User: How does an antibody grip a surface where greasy side chains lie among long, charged ones? It has to cover the first kind without leaving the second short of water or partners. The target is a GIY-YIG domain-containing protein from Cyanophyceae.

Target: MTSGIYIMTNKSNGNRYVGYSENIEVSYAENIRQLKEGTFGKKFESLVRDFETFGENAFICGVLEVTANDSSLMEKRSKYWKDLIQSEYNQHSS

Starting antibody Fv: VH: QVQLVQSGAEVKKPGASVKVSCKASGYTFANFAHHWVRQAPGQGLEWMGYILAKYGVIKYNEKFKGKATMTSDTSASTAYMELSSLRSDDTAVYYCARPAVHESDLSYWGQGTTVTVSS VL: DIVMTQSPSTLSASVGDRVTITCKASQSIEDDLAWYQQKPGKAPKLLISDATTLQSGVPSRFSGSGSGTEFTLTISSLQPDDFATYFCQQSWRTPYTFGQGTKLEIK

Structure prediction before any mutation:
């Protein structure tokens, strides 16, 4: 059970999504479930589209940074990683 | 011990190219962004961009797109910056720099490479 | 691009003085502001990160304050070793712009 900043990578095109969670493993599984069911947030249209195109097996999860379970801290560290990696699936104001 | 050692000074004519190297030691090269910063004679500092090898990310300051090309060789722990179509106003000291772990601010700096462009 | 404006451009002071250098951002950068010291012929040295965090090995007479758009670097008792040019830099959004610099001259 790991709190911190995680990354989802589409191995087929290299596009990435950065998120944070108090439980990375649970949140990744929930993201996959929502993508399969079509209930993942509509602001992530490119991720939704690529998931439909390339399928679940194209995606892999990794841990970018383990943090204390503090939502303010995780939010700030998430911005750091989104900006540094230039994560494609997080394309919105940062 | 983190160390960044840059290639030596270069004197070039207008229209030429130059490739500056930044050899890293004391850490896993691919895990850190390597930034380039320039300083024209008597002037301030300008951020040029960074390369982050682990994720295949290169980010340029738009001002230097087309002028600068950043590359790296992870097996040699070396970052490179090539400046093309040199002009006299490209005369500057060029620094490579690296942040601390999970930081943006530049904790470690190379000694600088002076590039002089003169006819 | 976020413009970083330092004042003053040149500051003359005596050993022992308290000096303050100001850096203003054209938009909020929260606390993503660093201060660097540069001596002639040398690479810049990071003094302060995140507006207020003093770096290891930096004398405690240096301090930073501010958030949002206005920031200050203070040297509480100026020493001869502090003769240098000082730069702020924001790391909120690329390009990570520097201020134009403040040259601190010792009288």

Model: In the starting model, heavy-chain CDR-H2 covers the target's hydrophobic Leu64, Leu84 and Ile85, while light-chain Asp31 and Asp32 form salt bridges with its Lys76. Numbering is sequential along each chain. All structures and changes in binding here are computed, not measured.

User: What does heavy-chain p.Pro99Val, in CDR-H3, do?

Model: It is predicted to boost binding greatly, and this design becomes the parent. Pro99 has no steady target contact and valine only grazes the target's Tyr80, so direct contact explains little. Replacing proline frees the backbone, which may let the loops settle differently. Heavy-chain Ala33 now meets target Leu84, and heavy-chain Tyr55 reaches target Ile7. Heavy-chain His102 trades contacts with target Arg77 and Trp81 for a hydrogen bond to Glu65, while heavy-chain Glu103 loses its backbone bond to target Tyr80.

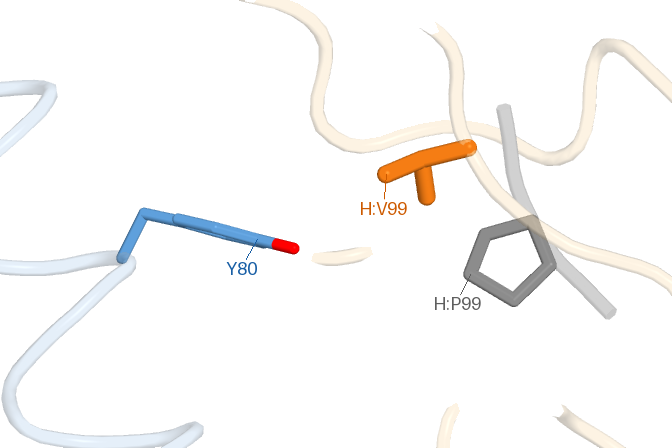
Heavy-chain p.Pro99Val beside target Tyr80, with the old side chain gray, the new one orange and the target blue. These views use one predicted model apiece and draw its polar contacts as dashes; only those that persist from model to model count as bonds in the text.

User: And heavy-chain p.Tyr55Gln/light-chain p.Arg93Gly, in CDR-H2 and CDR-L3?

Model: The pair is predicted to bind far worse, so the parent stays. Tyr55 lies against the target's Ile7, Arg16, Leu64 and Ile85, with a backbone hydrogen bond to Arg16, whereas Arg93 has no lasting contact. The variant cannot be placed reliably. Losing the aromatic ring is the likelier cause, though this round does not separate the mutations.

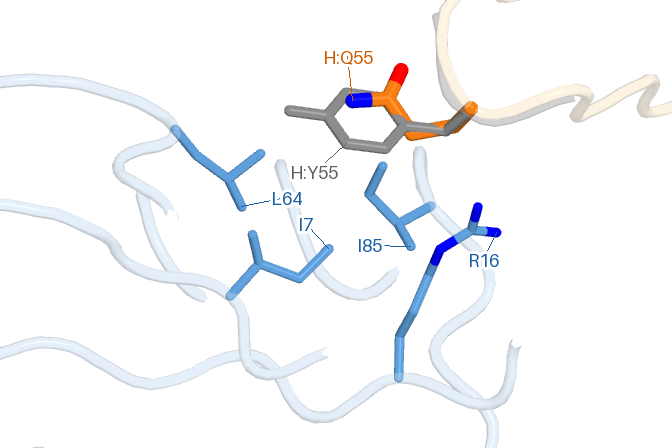
Heavy-chain p.Tyr55Gln laid onto the parent's pose, with target Ile7, Arg16, Leu64 and Ile85.

User: What about heavy-chain p.Ile58Thr/light-chain p.Gln55Lys, in CDR-H2 and CDR-L2?

Model: Predicted binding is about the same, and neither is kept. Isoleucine and threonine alike only brush the target's Gln86, and light-chain position 55 has no steady partner before or after.

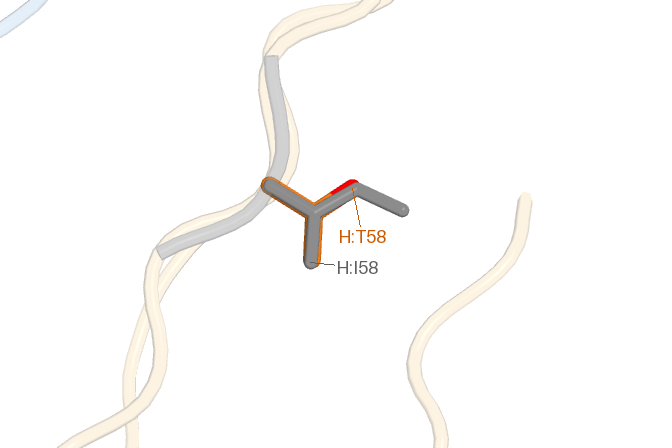
Heavy-chain p.Ile58Thr, with no target residue near enough to draw.

User: How does heavy-chain p.Ala33Ile, in CDR-H1, fare?

Model: It is far less likely to bind, by the model, and is dropped. Alanine sits against the target's Leu84. With isoleucine the pose shifts, and the residue instead makes a backbone hydrogen bond to target Gln91. Heavy-chain Leu52 leaves Leu84, and heavy-chain Tyr55 loses target Ile7 and its bond to Arg16. The branched side chain probably needs more room than this spot offers.

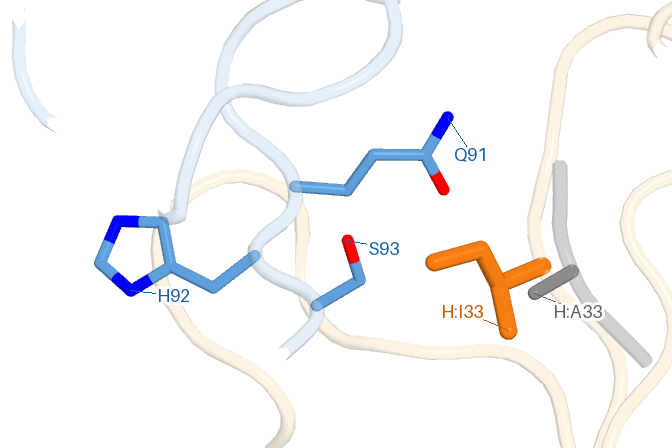
Heavy-chain p.Ala33Ile with target Gln91, His92 and Ser93, the parent laid onto the new pose.

User: What of heavy-chain p.Tyr55Asp/p.Val99Phe?

Model: This is predicted to diminish binding sharply, and the parent stands. No dependable pose emerges. Aspartate would put a charge where tyrosine covers largely hydrophobic surface, and phenylalanine might crowd the space where valine skims target Tyr80. Either could be responsible.

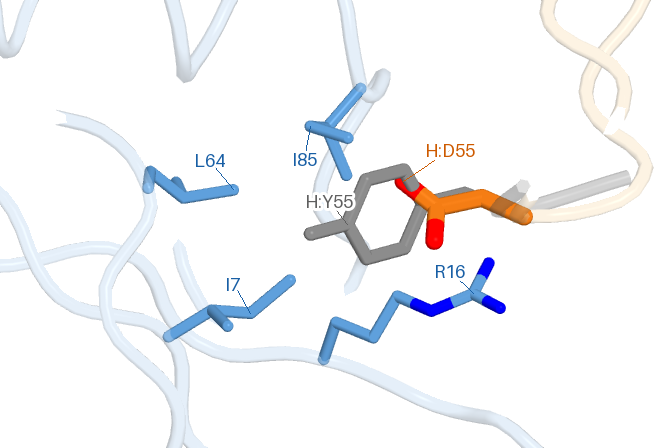
Heavy-chain p.Tyr55Asp laid onto the parent's pose, with target Ile7, Arg16, Leu64 and Ile85.

User: And heavy-chain p.Ser104Asp/light-chain p.Arg93Lys, in CDR-H3 and CDR-L3?

Model: The variant is predicted to bind much worse and is set aside. Ser104 hydrogen-bonds to the target's Arg77 and rests on Tyr80, while Arg93 has no stable partner. Aspartate might seem a match for Arg77, but the model finds no convincing arrangement. Burying a carboxylate against Tyr80 may be costly, although the light-chain mutation cannot be excluded.

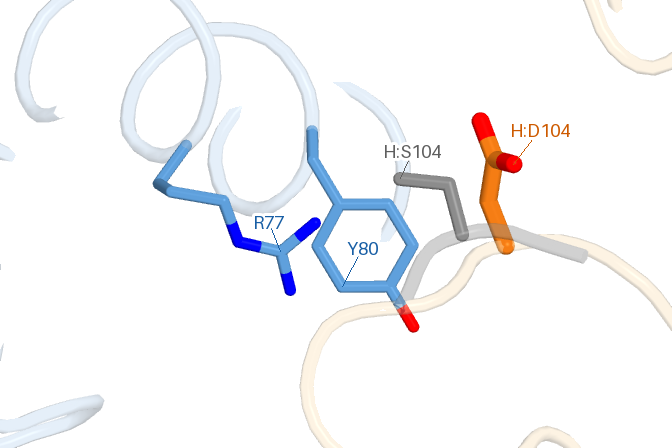
Heavy-chain p.Ser104Asp with target Arg77 and Tyr80.

User: What happens with heavy-chain p.Ser104Thr/light-chain p.Asp32Trp, the latter in CDR-L1?

Model: Together they are predicted to bind better, and both enter the parent. Threonine keeps serine's contacts with target Arg77 and Tyr80. Tryptophan gives up the salt bridge to target Lys76 and instead lies against Lys76, Lys79 and Tyr80. Lysine has a long hydrocarbon stem that a broad ring can cover, which may explain the gain, but this round alone credits neither mutation.

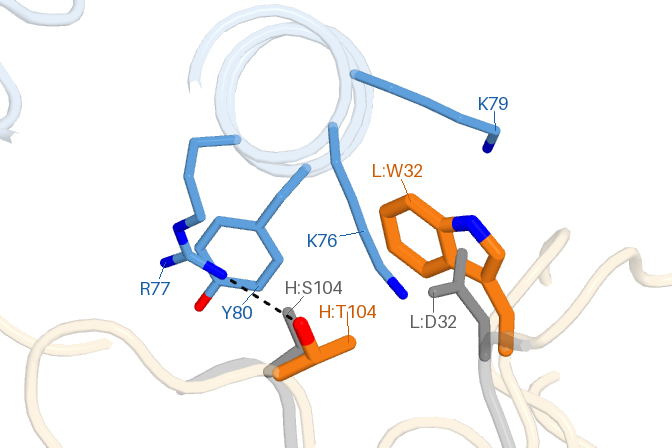
Light-chain p.Asp32Trp and heavy-chain p.Ser104Thr with target Lys76, Arg77, Lys79 and Tyr80.

User: What does light-chain p.Arg93Ser do alone?

Model: It leaves predicted binding essentially unchanged and is not kept. Neither side chain holds on to the target. Arginine thus seems dispensable, which points toward the heavy-chain mutations in the earlier pairs that changed it.

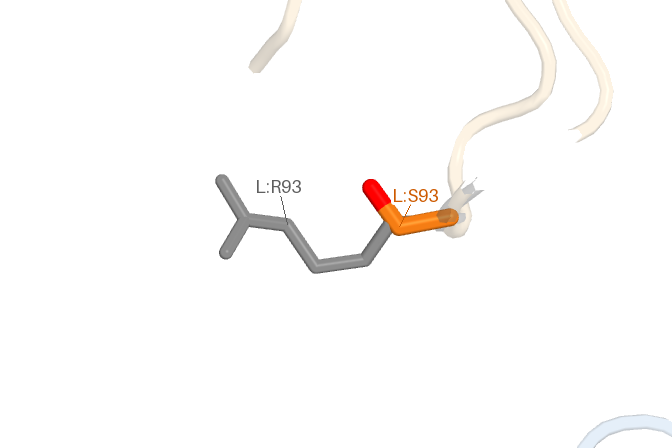
Light-chain p.Arg93Ser, with no target residue near enough to draw.

User: And heavy-chain p.Tyr50Phe, in CDR-H2?

Model: It is predicted to diminish binding, so tyrosine stays. Phenylalanine still touches the target's Leu84 but lacks the hydroxyl that bonds to its backbone. Heavy-chain Tyr55 also loses its packing against target Arg16, and heavy-chain Val57 and Lys59 lose theirs against target Gln86. The hydrogen bond may help align the whole loop.

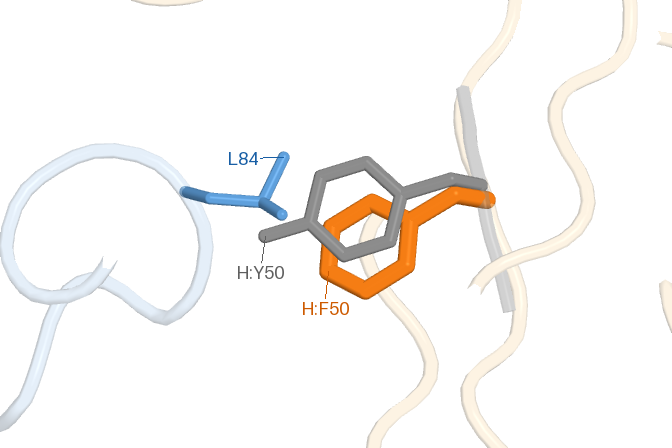
Heavy-chain p.Tyr50Phe with target Leu84, the parent laid onto the new pose.

User: How about heavy-chain p.Val57Asn, in the same loop?

Model: By the model it is much less likely to bind, and valine stays. Valine nestles against the target's Ile85 and Gln86. Asparagine still touches Ile85 and adds hydrogen bonds to its backbone and to target Arg16, but heavy-chain Tyr55 and Lys59 stop packing against Arg16 and Gln86, respectively. The new bonds may not repay the cost of stripping water from an amide and disturbing its neighbours.

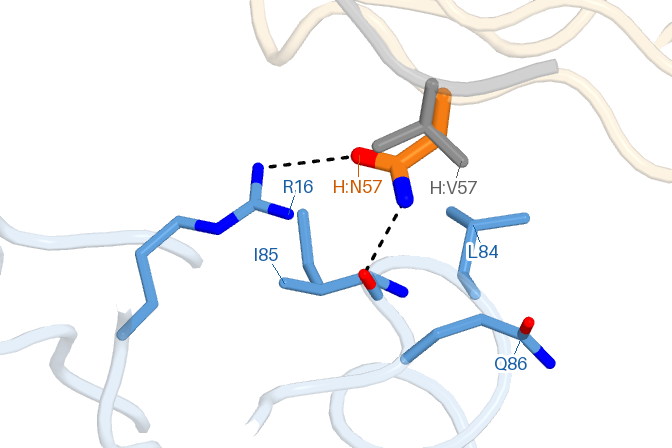
Heavy-chain p.Val57Asn with target Arg16, Leu84, Ile85 and Gln86.

User: What about heavy-chain p.Leu52Val/light-chain p.Asp31Glu, in CDR-H2 and CDR-L1?

Model: The pair is predicted to bind worse and is dropped. Valine retains leucine's contact with target Leu84, and glutamate retains the salt bridge to target Lys76. The contacts do not explain the loss.

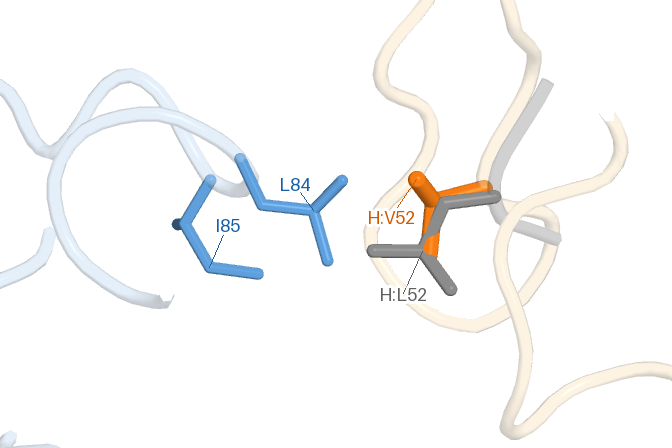
Heavy-chain p.Leu52Val with target Leu84 and Ile85.

User: And heavy-chain p.Tyr55Gln by itself?

Model: It is predicted to diminish binding severely, so the parent stays. The model cannot settle on a pose, and here no second mutation shares the blame. Flexible, polar glutamine presumably cannot replace a flat ring across the target's Ile7, Arg16, Leu64 and Ile85.

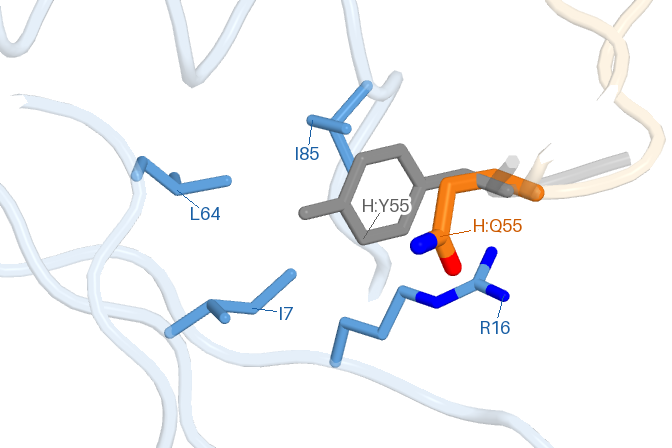
Heavy-chain p.Tyr55Gln laid onto the parent's pose, beside target Ile7, Arg16, Leu64 and Ile85.

User: What of heavy-chain p.Tyr55Lys/light-chain p.Tyr96His, the latter in CDR-L3?

Model: This variant is far less likely to bind, by the model, and is discarded. Its placement is uncertain. In the parent, Tyr96 only skims target Asp83, so suspicion falls mainly on lysine, which removes the Tyr55 ring and would bring positive charge near target Arg16.

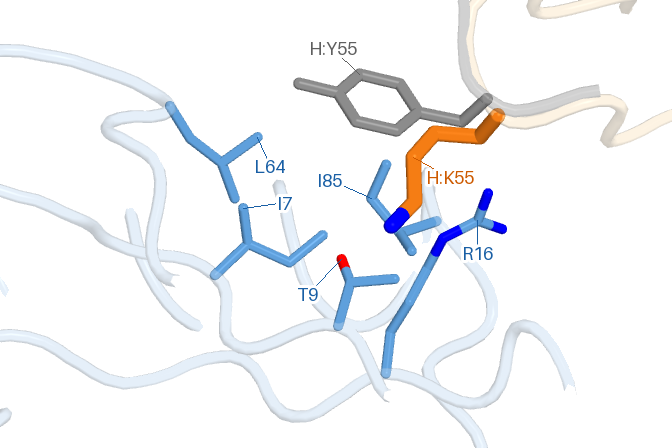
Heavy-chain p.Tyr55Lys laid onto the parent's pose, with target Ile7, Thr9, Arg16, Leu64 and Ile85.

User: How does heavy-chain p.Leu52Phe/light-chain p.Trp92Tyr fare, in CDR-H2 and CDR-L3?

Model: It is predicted to bind about as well as the parent, which stays. Phenylalanine keeps target Leu84 and adds Trp81, while tyrosine preserves tryptophan's packing and backbone bond with target Lys79. Light-chain Asp50 gains packing against target Lys76, but heavy-chain Thr104 loses target Tyr80. These shifts may cancel.

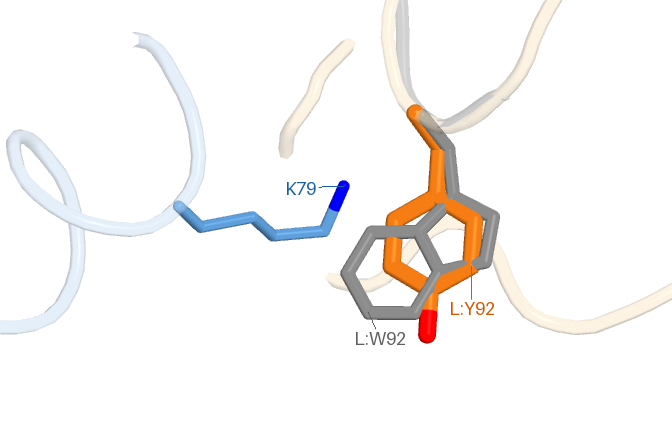
Light-chain p.Trp92Tyr with target Lys79.

User: And light-chain p.Trp32Asp, restoring the starting residue?

Model: It is predicted to bind far worse, so tryptophan stays. The salt bridge to target Lys76 returns, but the ring's coverage of Lys76, Lys79 and Tyr80 is gone. Because heavy-chain Thr104 remains, this isolates Trp32 and suggests that it drives the gain of their shared round.

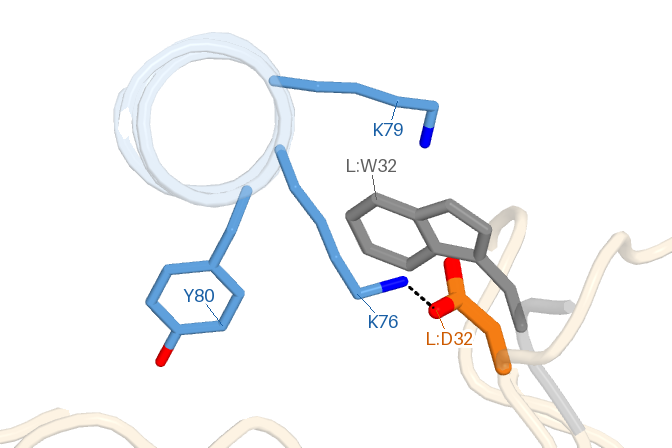
Light-chain p.Trp32Asp with target Lys76, Lys79 and Tyr80.

User: Which design is best overall?

Model: The one with heavy-chain p.Pro99Val/p.Ser104Thr and light-chain p.Asp32Trp. It is predicted to bind far better than the start, with a confidently modelled interface.

Its sequence: VH: QVQLVQSGAEVKKPGASVKVSCKASGYTFANFAHHWVRQAPGQGLEWMGYILAKYGVIKYNEKFKGKATMTSDTSASTAYMELSSLRSDDTAVYYCARVAVHETDLSYWGQGTTVTVSS VL: DIVMTQSPSTLSASVGDRVTITCKASQSIEDWLAWYQQKPGKAPKLLISDATTLQSGVPSRFSGSGSGTEFTLTISSLQPDDFATYFCQQSWRTPYTFGQGTKLEIK

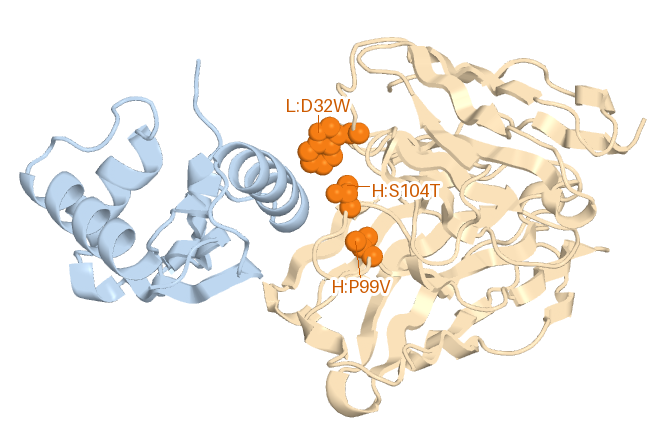
The final complex, with the target pale blue, the binder pale orange and side chains that differ from the start as orange spheres.

User: So what does this target want from a binder?

Model: The predictions favor aromatic rings with polar contacts around them. On the heavy chain, that means Tyr55 over the target's Ile7, Arg16, Leu64 and Ile85, with nonpolar Val57 alongside. Around target Leu84, they favor heavy-chain Tyr50 with its hydroxyl, a small Ala33 and probably a sizeable hydrophobic residue at 52. In CDR-H3, they prefer valine to proline at 99 and accept a small hydroxyl side chain at 104.

On the light chain, they favor Trp32 across the target's Lys76, Lys79 and Tyr80. In the final model, light-chain Asp31 and Asp50 pair with the charge of Lys76, and an aromatic residue at light-chain 92 covers Lys79.

They argue against polar or charged replacements for heavy-chain Tyr55, an amide at 57, bulk at 33 and possibly an acid at 104. Above all, they discourage giving up broad packing just to gain a hydrogen bond or salt bridge.